Target: YkgJ family cysteine cluster protein from Myxococcia

Target sequence: MSVPWFADGLRFACTRCGNCCRGAGSVRVSDAEIVRLSRRLALDDLEFRAMYTRRLRGGDVSLRETREKACVFYDPAVGCRVHSDRPLQCRSWPFWSAVVHSPERWAEEAQNCPGMNRGPRRDAGHIARTAERDGTSMGRTAQGSLRRR

Starting minibinder: MSIFEEIHEKIKDLNDEELREYAREVLDDLIESGSIGPSSEEQYEDNFETMLEQFKLMRERLRR

The predicted pose of the binder on its target:
Amino acid sequence: MSVPWFADGLRFACTRCGNCCRGAGSVRVSDAEIVRLSRRLALDDLEFRAMYTRRLRGGDVSLRETREKACVFYDPAVGCRVHSDRPLQCRSWPFWSAVVHSPERWAEEAQNCPGMNRGPRRDAGHIARTAERDGTSMGRTAQGSLRRR
Amino acid sequence: MSIFEEIHEKIKDLNDEELREYAREVLDDLIESGSIGPSSEEQYEDNFETMLEQFKLMRERLRR
Repeated sequence: MSVPWFADGLRFACTRCGNCCRGAGSVRVSDAEIVRLSRRLALDDLEFRAMYTRRLRGGDVSLRETREKACVFYDPAVGCRVHSDRPLQCRSWPFWSAVVHSPERWAEEAQNCPGMNRGPRRDAGHIARTAERDGTSMGRTAQGSLRRR
Repeated sequence: MSIFEEIHEKIKDLNDEELREYAREVLDDLIESGSIGPSSEEQYEDNFETMLEQFKLMRERLRR
């Protein structure tokens, strides 16, 4: 058994730079998160799904993207318009299982996220718990069955 | 009137072919306005299929 490479913790403070709201990835949302976001926007579930979501291959649901390939809730002037209600995938960043898998992956992602290696230190227990349910696979983690696909 | 009030009024009497065409029109309008981006053909189809599914459920609810 090995001690995780992040045993001494990792630093992170979100700068709201918007980089994680952009790019090729999808922002997965659970049914419960759709309910919370719908209430925030004063929409029912069907209205929210119609306006703000798309179905992914495999049945997961993602938020839609804008013309600029950013999350539909990203606004260049203010950042995420629903920040206090952002999905688990966004709340758990950068402590995704795939990102904290190795120091090399952490360093690669830190090139694109100015909040990594800055701010408060998060202890290893918090990091490990966050990585187990990071929202990137809707009930799957790095310990799940994704590697056997 | 909200966009969803307009959608509700429009879709309640549409058949499946008309609803499909209307969903495409709404999606295309959102793309033109910049609210939804045309990323790839696959993403467009995912967006369209999602919208059509929700419109079908809305129509069913309205016909109760």

Every structure and binding outcome here is computed, not measured.

The first variant changes the binder's Leu57 to Val and Met58 to Arg. Both old residues, in helix 3, rest on target Leu46, and Met58 also meets target Glu47. The pair is predicted to hurt binding badly. No reliable pose emerges, perhaps because a shorter side chain and a charged one cover Leu46 poorly.

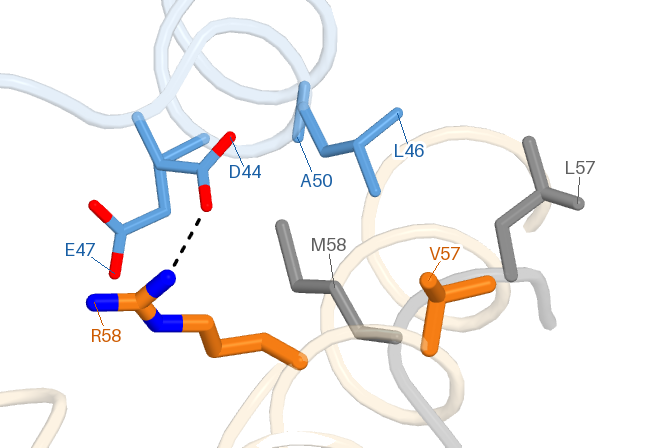
Met58 to Arg and Leu57 to Val near target Asp44, Leu46, Glu47 and Ala50, with old side chains gray, new ones orange and target residues blue. Dashes in these pictures mark polar contacts in a single prediction; only those that persist from model to model count as bonds in the text.

Next come Ser35 to Lys and Gln54 to Tyr. Loop residue Ser35 only grazes the target, while Gln54 in helix 3 lies against target Arg49 and Ala50. Following these mutations, predicted binding is greatly enhanced, and this becomes the baseline. Tyr54 keeps those contacts, reaches target Leu46 and hydrogen-bonds to target Arg55. Lys35 stays peripheral, so the ring's broader coverage is the likelier cause, though neither mutation is tested alone.

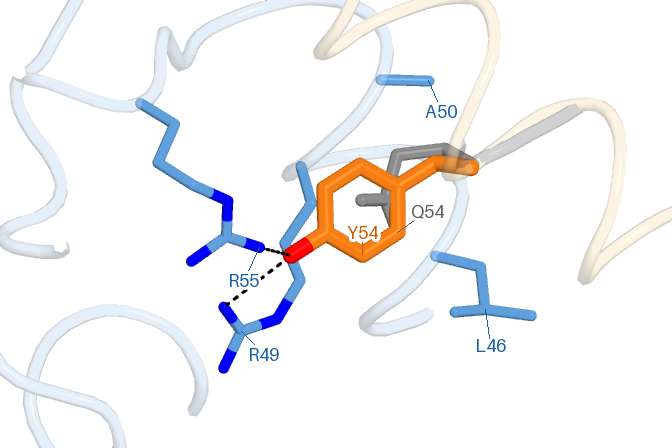
Gln54 to Tyr with target Leu46, Arg49, Ala50 and Arg55.

Logged Val26 to Leu and Tyr54 to Phe. Val26 in helix 2 has no consistent target contact, while Tyr54 provides the packing and hydrogen bond just described. Predicted affinity: worsened. Phe54 packs similarly but lacks the hydroxyl that bonded to target Arg55. Leu26 reaches target Met51 as binder Leu30 loses it, and binder Gln43 leaves target Arg54. Either mutation could be responsible.

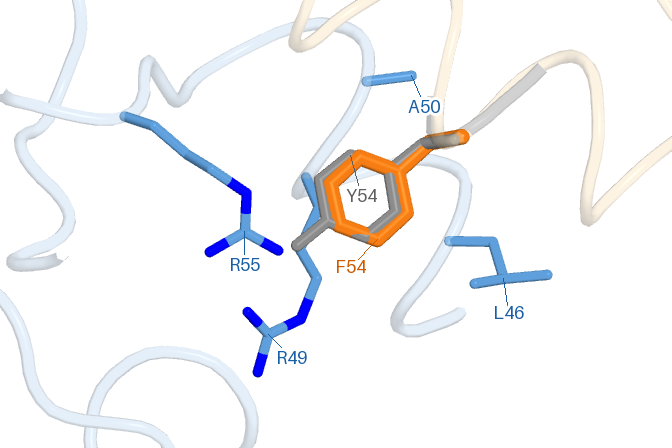
Tyr54 to Phe with target Leu46, Arg49, Ala50 and Arg55.

Consider His8 to Lys, Glu32 to Lys, Asn47 to Asp and Leu57 to Lys. His8 in helix 1 hydrogen-bonds to target Glu47, and Glu32 in helix 2 bonds through its backbone to target Arg67. Asn47 in helix 3 touches target Arg54 and hydrogen-bonds to target Arg64, while Leu57 covers target Leu46. The set is predicted to help binding and becomes the baseline.

Lys8 and Asp47 form salt bridges with target Glu47 and Arg64, respectively. Lys57 still lies on target Leu46, presumably through its hydrocarbon stem, and Lys32 only brushes target Arg67. Binder Arg61 also gains a salt bridge to target Asp45. Better charge pairing plausibly explains the shared gain.

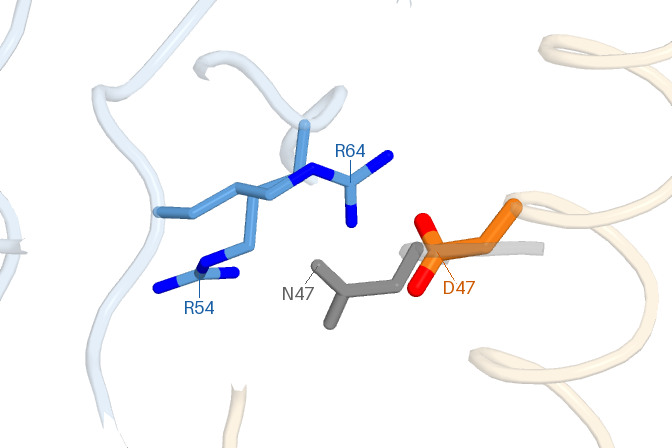
Asn47 to Asp with target Arg54 and Arg64.

Another variant combines Phe4 to Val, Ile31 to Ala, Gly37 to Ile and Met58 to Gly. Phe4 in helix 1 covers target Leu43, Glu47, Met51 and Tyr52, and Ile31 skims target Arg67. Loop residue Gly37 makes a backbone hydrogen bond with target Glu65, and Met58 sits on target Leu46. With these changes, predicted binding is sharply reduced. The complex has no dependable pose. Lost nonpolar surface, a crowded loop and a helix loosened by glycine could all contribute.

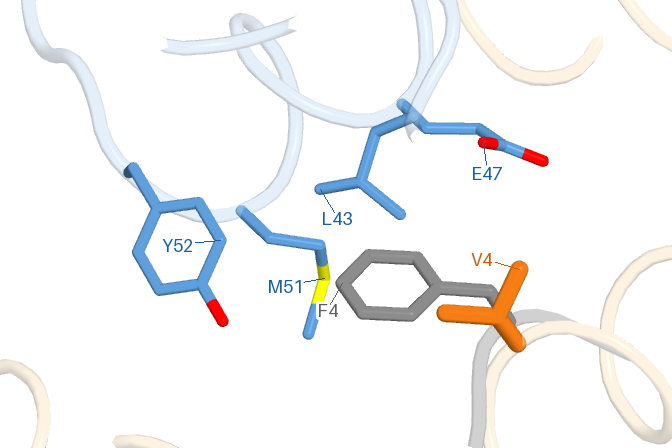
Phe4 to Val, overlaid on the baseline pose, with target Leu43, Glu47, Met51 and Tyr52.

Logged Ile31 to Gln and Lys57 to Pro. Ile31 in helix 2 is marginal to the interface, and Lys57 lies on target Leu46. Expected affinity: much worse. Pro57 still touches that leucine and Gln31 gains a backbone hydrogen bond to target Arg67, but binder Thr50 loses its bond to target Arg55. Proline lacks the amide hydrogen a helix needs, so it may distort helix 3.

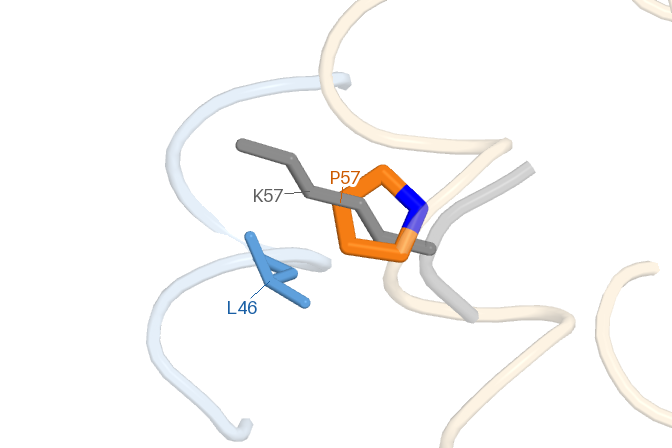
Lys57 to Pro beside target Leu46.

Now take Gly34 to Thr and Ile36 to His, both in the loop. Gly34 pairs backbone to backbone with target Arg67, and Ile36 leans on target Arg64. The mutations are predicted to hurt binding severely. No trustworthy pose results. Threonine may resist a backbone shape that glycine adopts easily, and histidine may substitute poorly for isoleucine's nonpolar bulk.

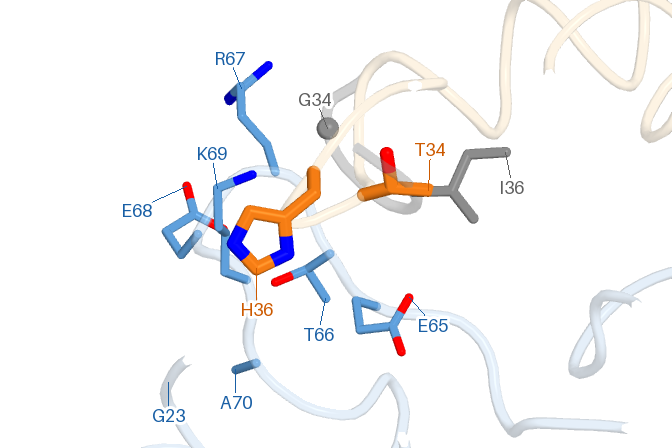
Ile36 to His and Gly34 to Thr, overlaid on the baseline pose, near target Glu65, Thr66, Arg67 and Glu68.

The next mutations are Lys32 to Trp and Arg61 to His. Lys32 hardly meets the target, whereas Arg61 in helix 3 forms salt bridges with target Asp44 and Asp45 and rests on target Leu46. Following the swap, computed binding is greatly reduced. The pose is uncertain. Histidine, shorter and mostly neutral, probably cannot sustain those bridges, although the bulky tryptophan may also matter.

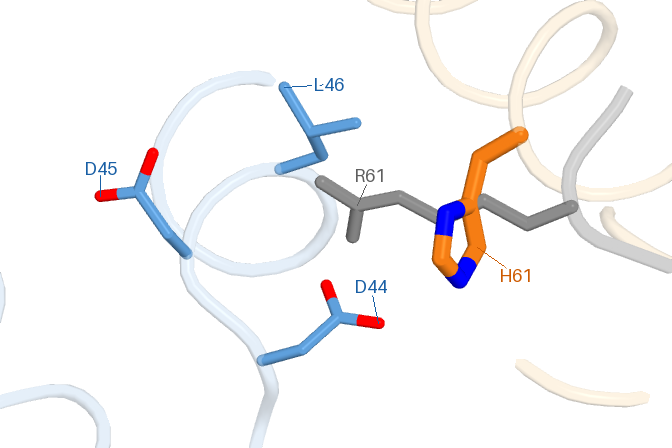
Arg61 to His with target Asp44, Asp45 and Leu46.

Logged Ile31 to Leu, Lys35 to Glu, Glu42 to Gln and Tyr54 to His. Ile31 and Lys35 are peripheral, and Glu42 in helix 3 forms a salt bridge with target Arg57. Tyr54 spans target Leu46, Arg49 and Ala50, though its hydrogen bond is absent in this baseline. Predicted affinity: far worse. Leu31 and Glu35 remain peripheral, neutral Gln42 loses the bridge, and the smaller His54 misses target Leu46. Those losses likely contribute.

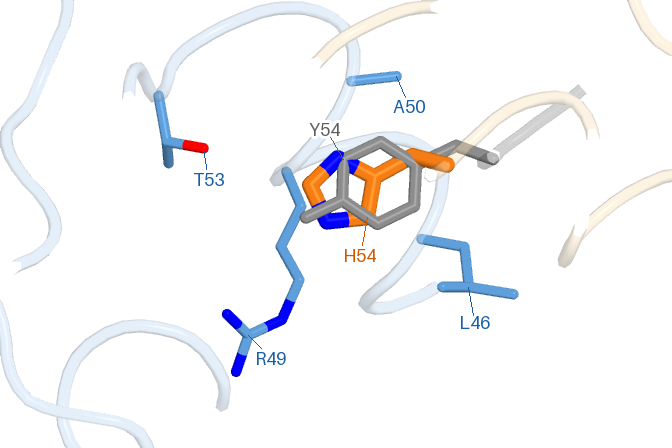
Tyr54 to His with target Leu46, Arg49, Ala50 and Thr53.

Turn to Leu30 to Ile and Ile36 to Asn. Leu30 in helix 2 touches target Met51, and Ile36 lies along target Arg64. The pair is predicted to hurt binding. Ile30 keeps its contact, but Asn36 moves to target Thr66, and binder Gly34 loses its backbone bond with target Arg67. New helix 3 contacts with target Arg54 apparently do not compensate, suggesting that the loop benefits from a nonpolar anchor.

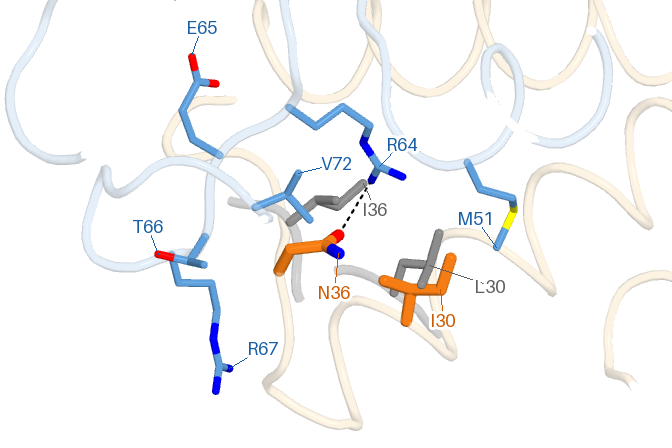
Ile36 to Asn and Leu30 to Ile with target Met51, Arg64, Thr66 and Arg67.

Here the binder's Met51 goes to Arg and Phe55 to Glu, both in helix 3. Binder Met51 grazes target Ala50, Met51 and Arg64, while Phe55 rests on target Ala50. After these mutations, modelled binding is steeply reduced. No convincing pose is found. Charges may be costly beside this nonpolar patch, or may disturb the binder's own packing.

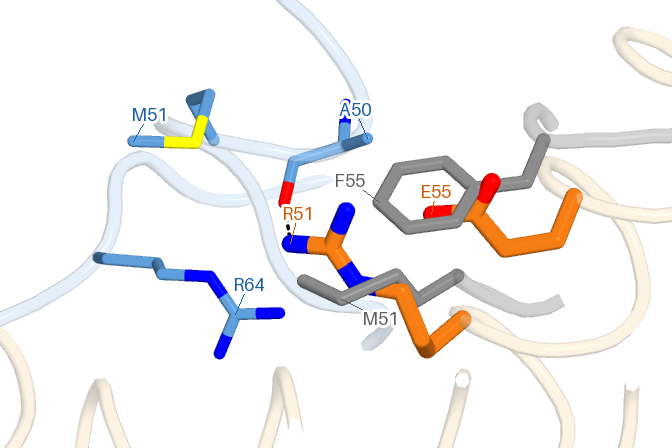
Met51 to Arg and Phe55 to Glu near target Ala50, Met51 and Arg64.

Logged Phe4 to Val and Leu30 to Met. Phe4 covers target Leu43, Glu47, Met51 and Tyr52, with Leu30 also on that methionine. Predicted affinity: improved, making this the baseline. Val4 retains only target Leu43 and Glu47, while Met30 and now binder Ile3 contact target Met51. The smaller valine and flexible methionine may let the helices settle more closely. Val4 also appeared in a variant that fared badly, which now points to its companion mutations there.

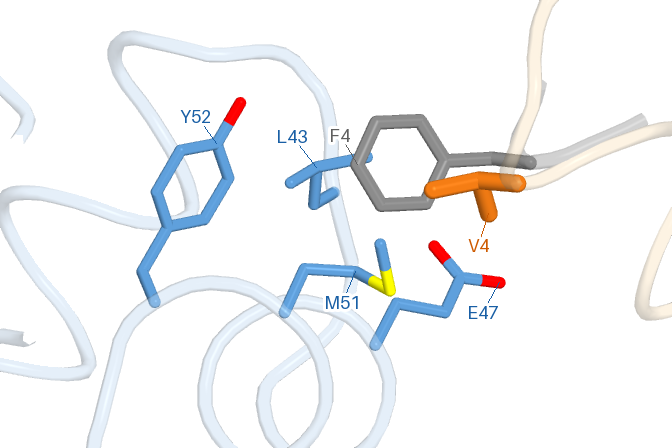
Phe4 to Val with target Leu43, Glu47, Met51 and Tyr52.

Consider the binder's Gly37 to Pro and Met51 to Leu. Gly37 holds the backbone bond to target Glu65, and Met51 only skims target Ala50 and Arg64. The changes are predicted to hurt binding greatly. Leu51 settles against target Ala50, while Pro37 touches target Arg67 and loses the Glu65 bond. Proline's rigid backbone, unable to donate a hydrogen bond, is the likelier problem.

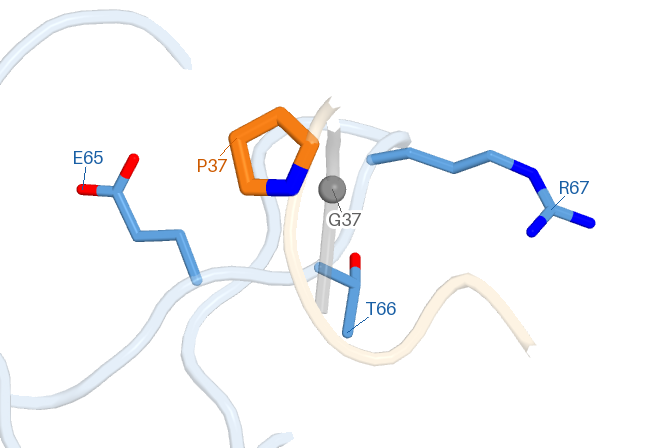
Gly37 to Pro with target Glu65, Thr66 and Arg67.

Next are Val4 to Leu, Lys8 to Glu, Tyr54 to Asp and Lys57 to Arg. Val4 touches target Leu43 and Glu47, and Lys8 forms a salt bridge with that glutamate. Tyr54 covers target Arg49 and Ala50, and Lys57 meets target Leu46. Following these mutations, predicted binding is greatly reduced. There is no reliable pose. Glu8 would face a like charge and Asp54 would give up the ring's packing, both plausible causes.

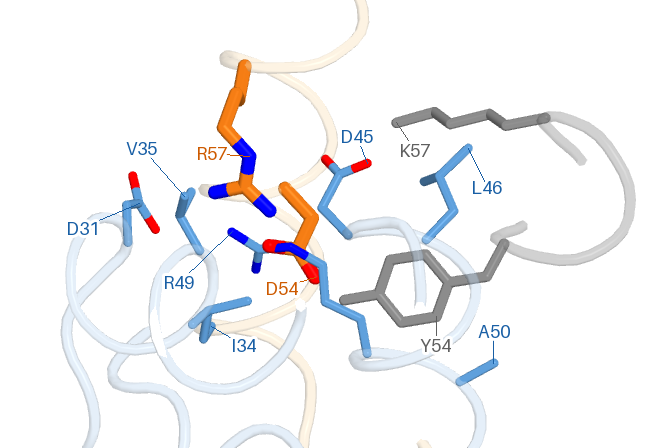
Tyr54 to Asp and Lys57 to Arg, overlaid on the baseline pose, near target Asp45, Leu46, Arg49 and Ala50.

Logged Gln43 to Glu and Phe55 to Arg, both in helix 3. Gln43 brushes target Arg54 and Arg55, and Phe55 now only grazes target Ala50. Expected affinity: much worse. The binder shifts, with Glu43 touching target Leu56 and hydrogen-bonding to the backbone of target Arg57. Binder Arg55 finds no steady partner, and Ile3 and Val4 lose their target contacts. Phe55 may support the binder's fold, or Glu43 may draw it out of position.

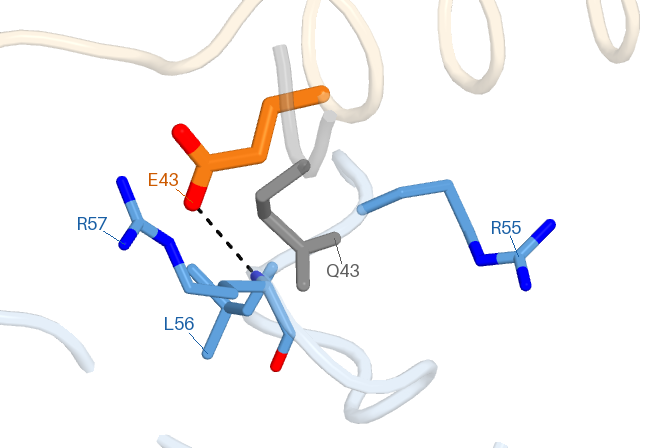
Gln43 to Glu, with the baseline binder overlaid on the new pose, near target Arg55, Leu56 and Arg57.

Now take Gly37 to Val and Lys57 to Ile. Gly37 bonds to the backbone of target Glu65, and Lys57 rests on target Leu46. The pair is predicted to hurt binding badly. No dependable pose emerges. Both new side chains branch close to the backbone, which may strain the loop and weaken helix 3.

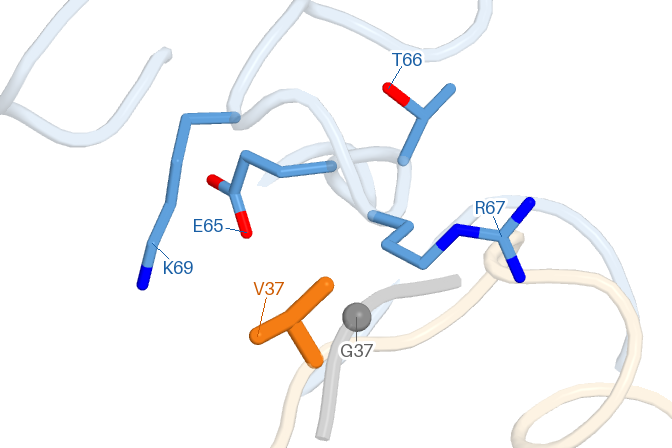
Gly37 to Val, overlaid on the baseline pose, with target Glu65, Thr66, Arg67 and Lys69.

The best design is the baseline carrying Val4, Lys8, Met30, Lys32, Lys35, Asp47, Tyr54 and Lys57. It is predicted to bind far better than the start, with a confidently modelled interface.

Final sequence: MSIVEEIKEKIKDLNDEELREYAREVLDDMIKSGKIGPSSEEQYEDDFETMLEYFKKMRERLRR

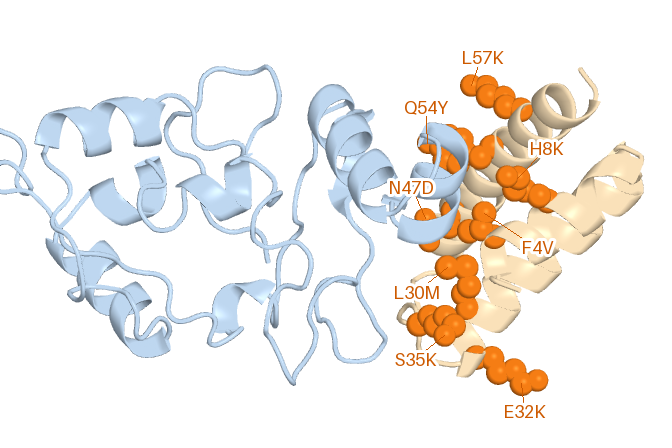
The final complex, with the target pale blue, the binder pale orange and side chains that differ from the start as orange spheres.

The predictions favor nonpolar cover for the target's helical patch: binder Ile3, Ile7 and Met30 on target Met51, Val4 on target Leu43, and Met58 with the stem of Lys57 on target Leu46. Tyrosine is the preferred residue at binder position 54, over target Arg49 and Ala50. The neighboring acids favor long, positive side chains, with binder Lys8 facing target Glu47 and Arg61 facing target Asp44 and Asp45. In the binder's loop, Gly34 and Gly37 make backbone bonds to target Arg67 and Glu65, while nonpolar Ile36 rests on target Arg64.

The predictions disfavor replacing those glycines, making position 36 polar, removing the positive charge at 8 or 61, charging position 55, and putting proline, valine or isoleucine at 57. Every variant combines mutations, so each of these preferences remains an inference.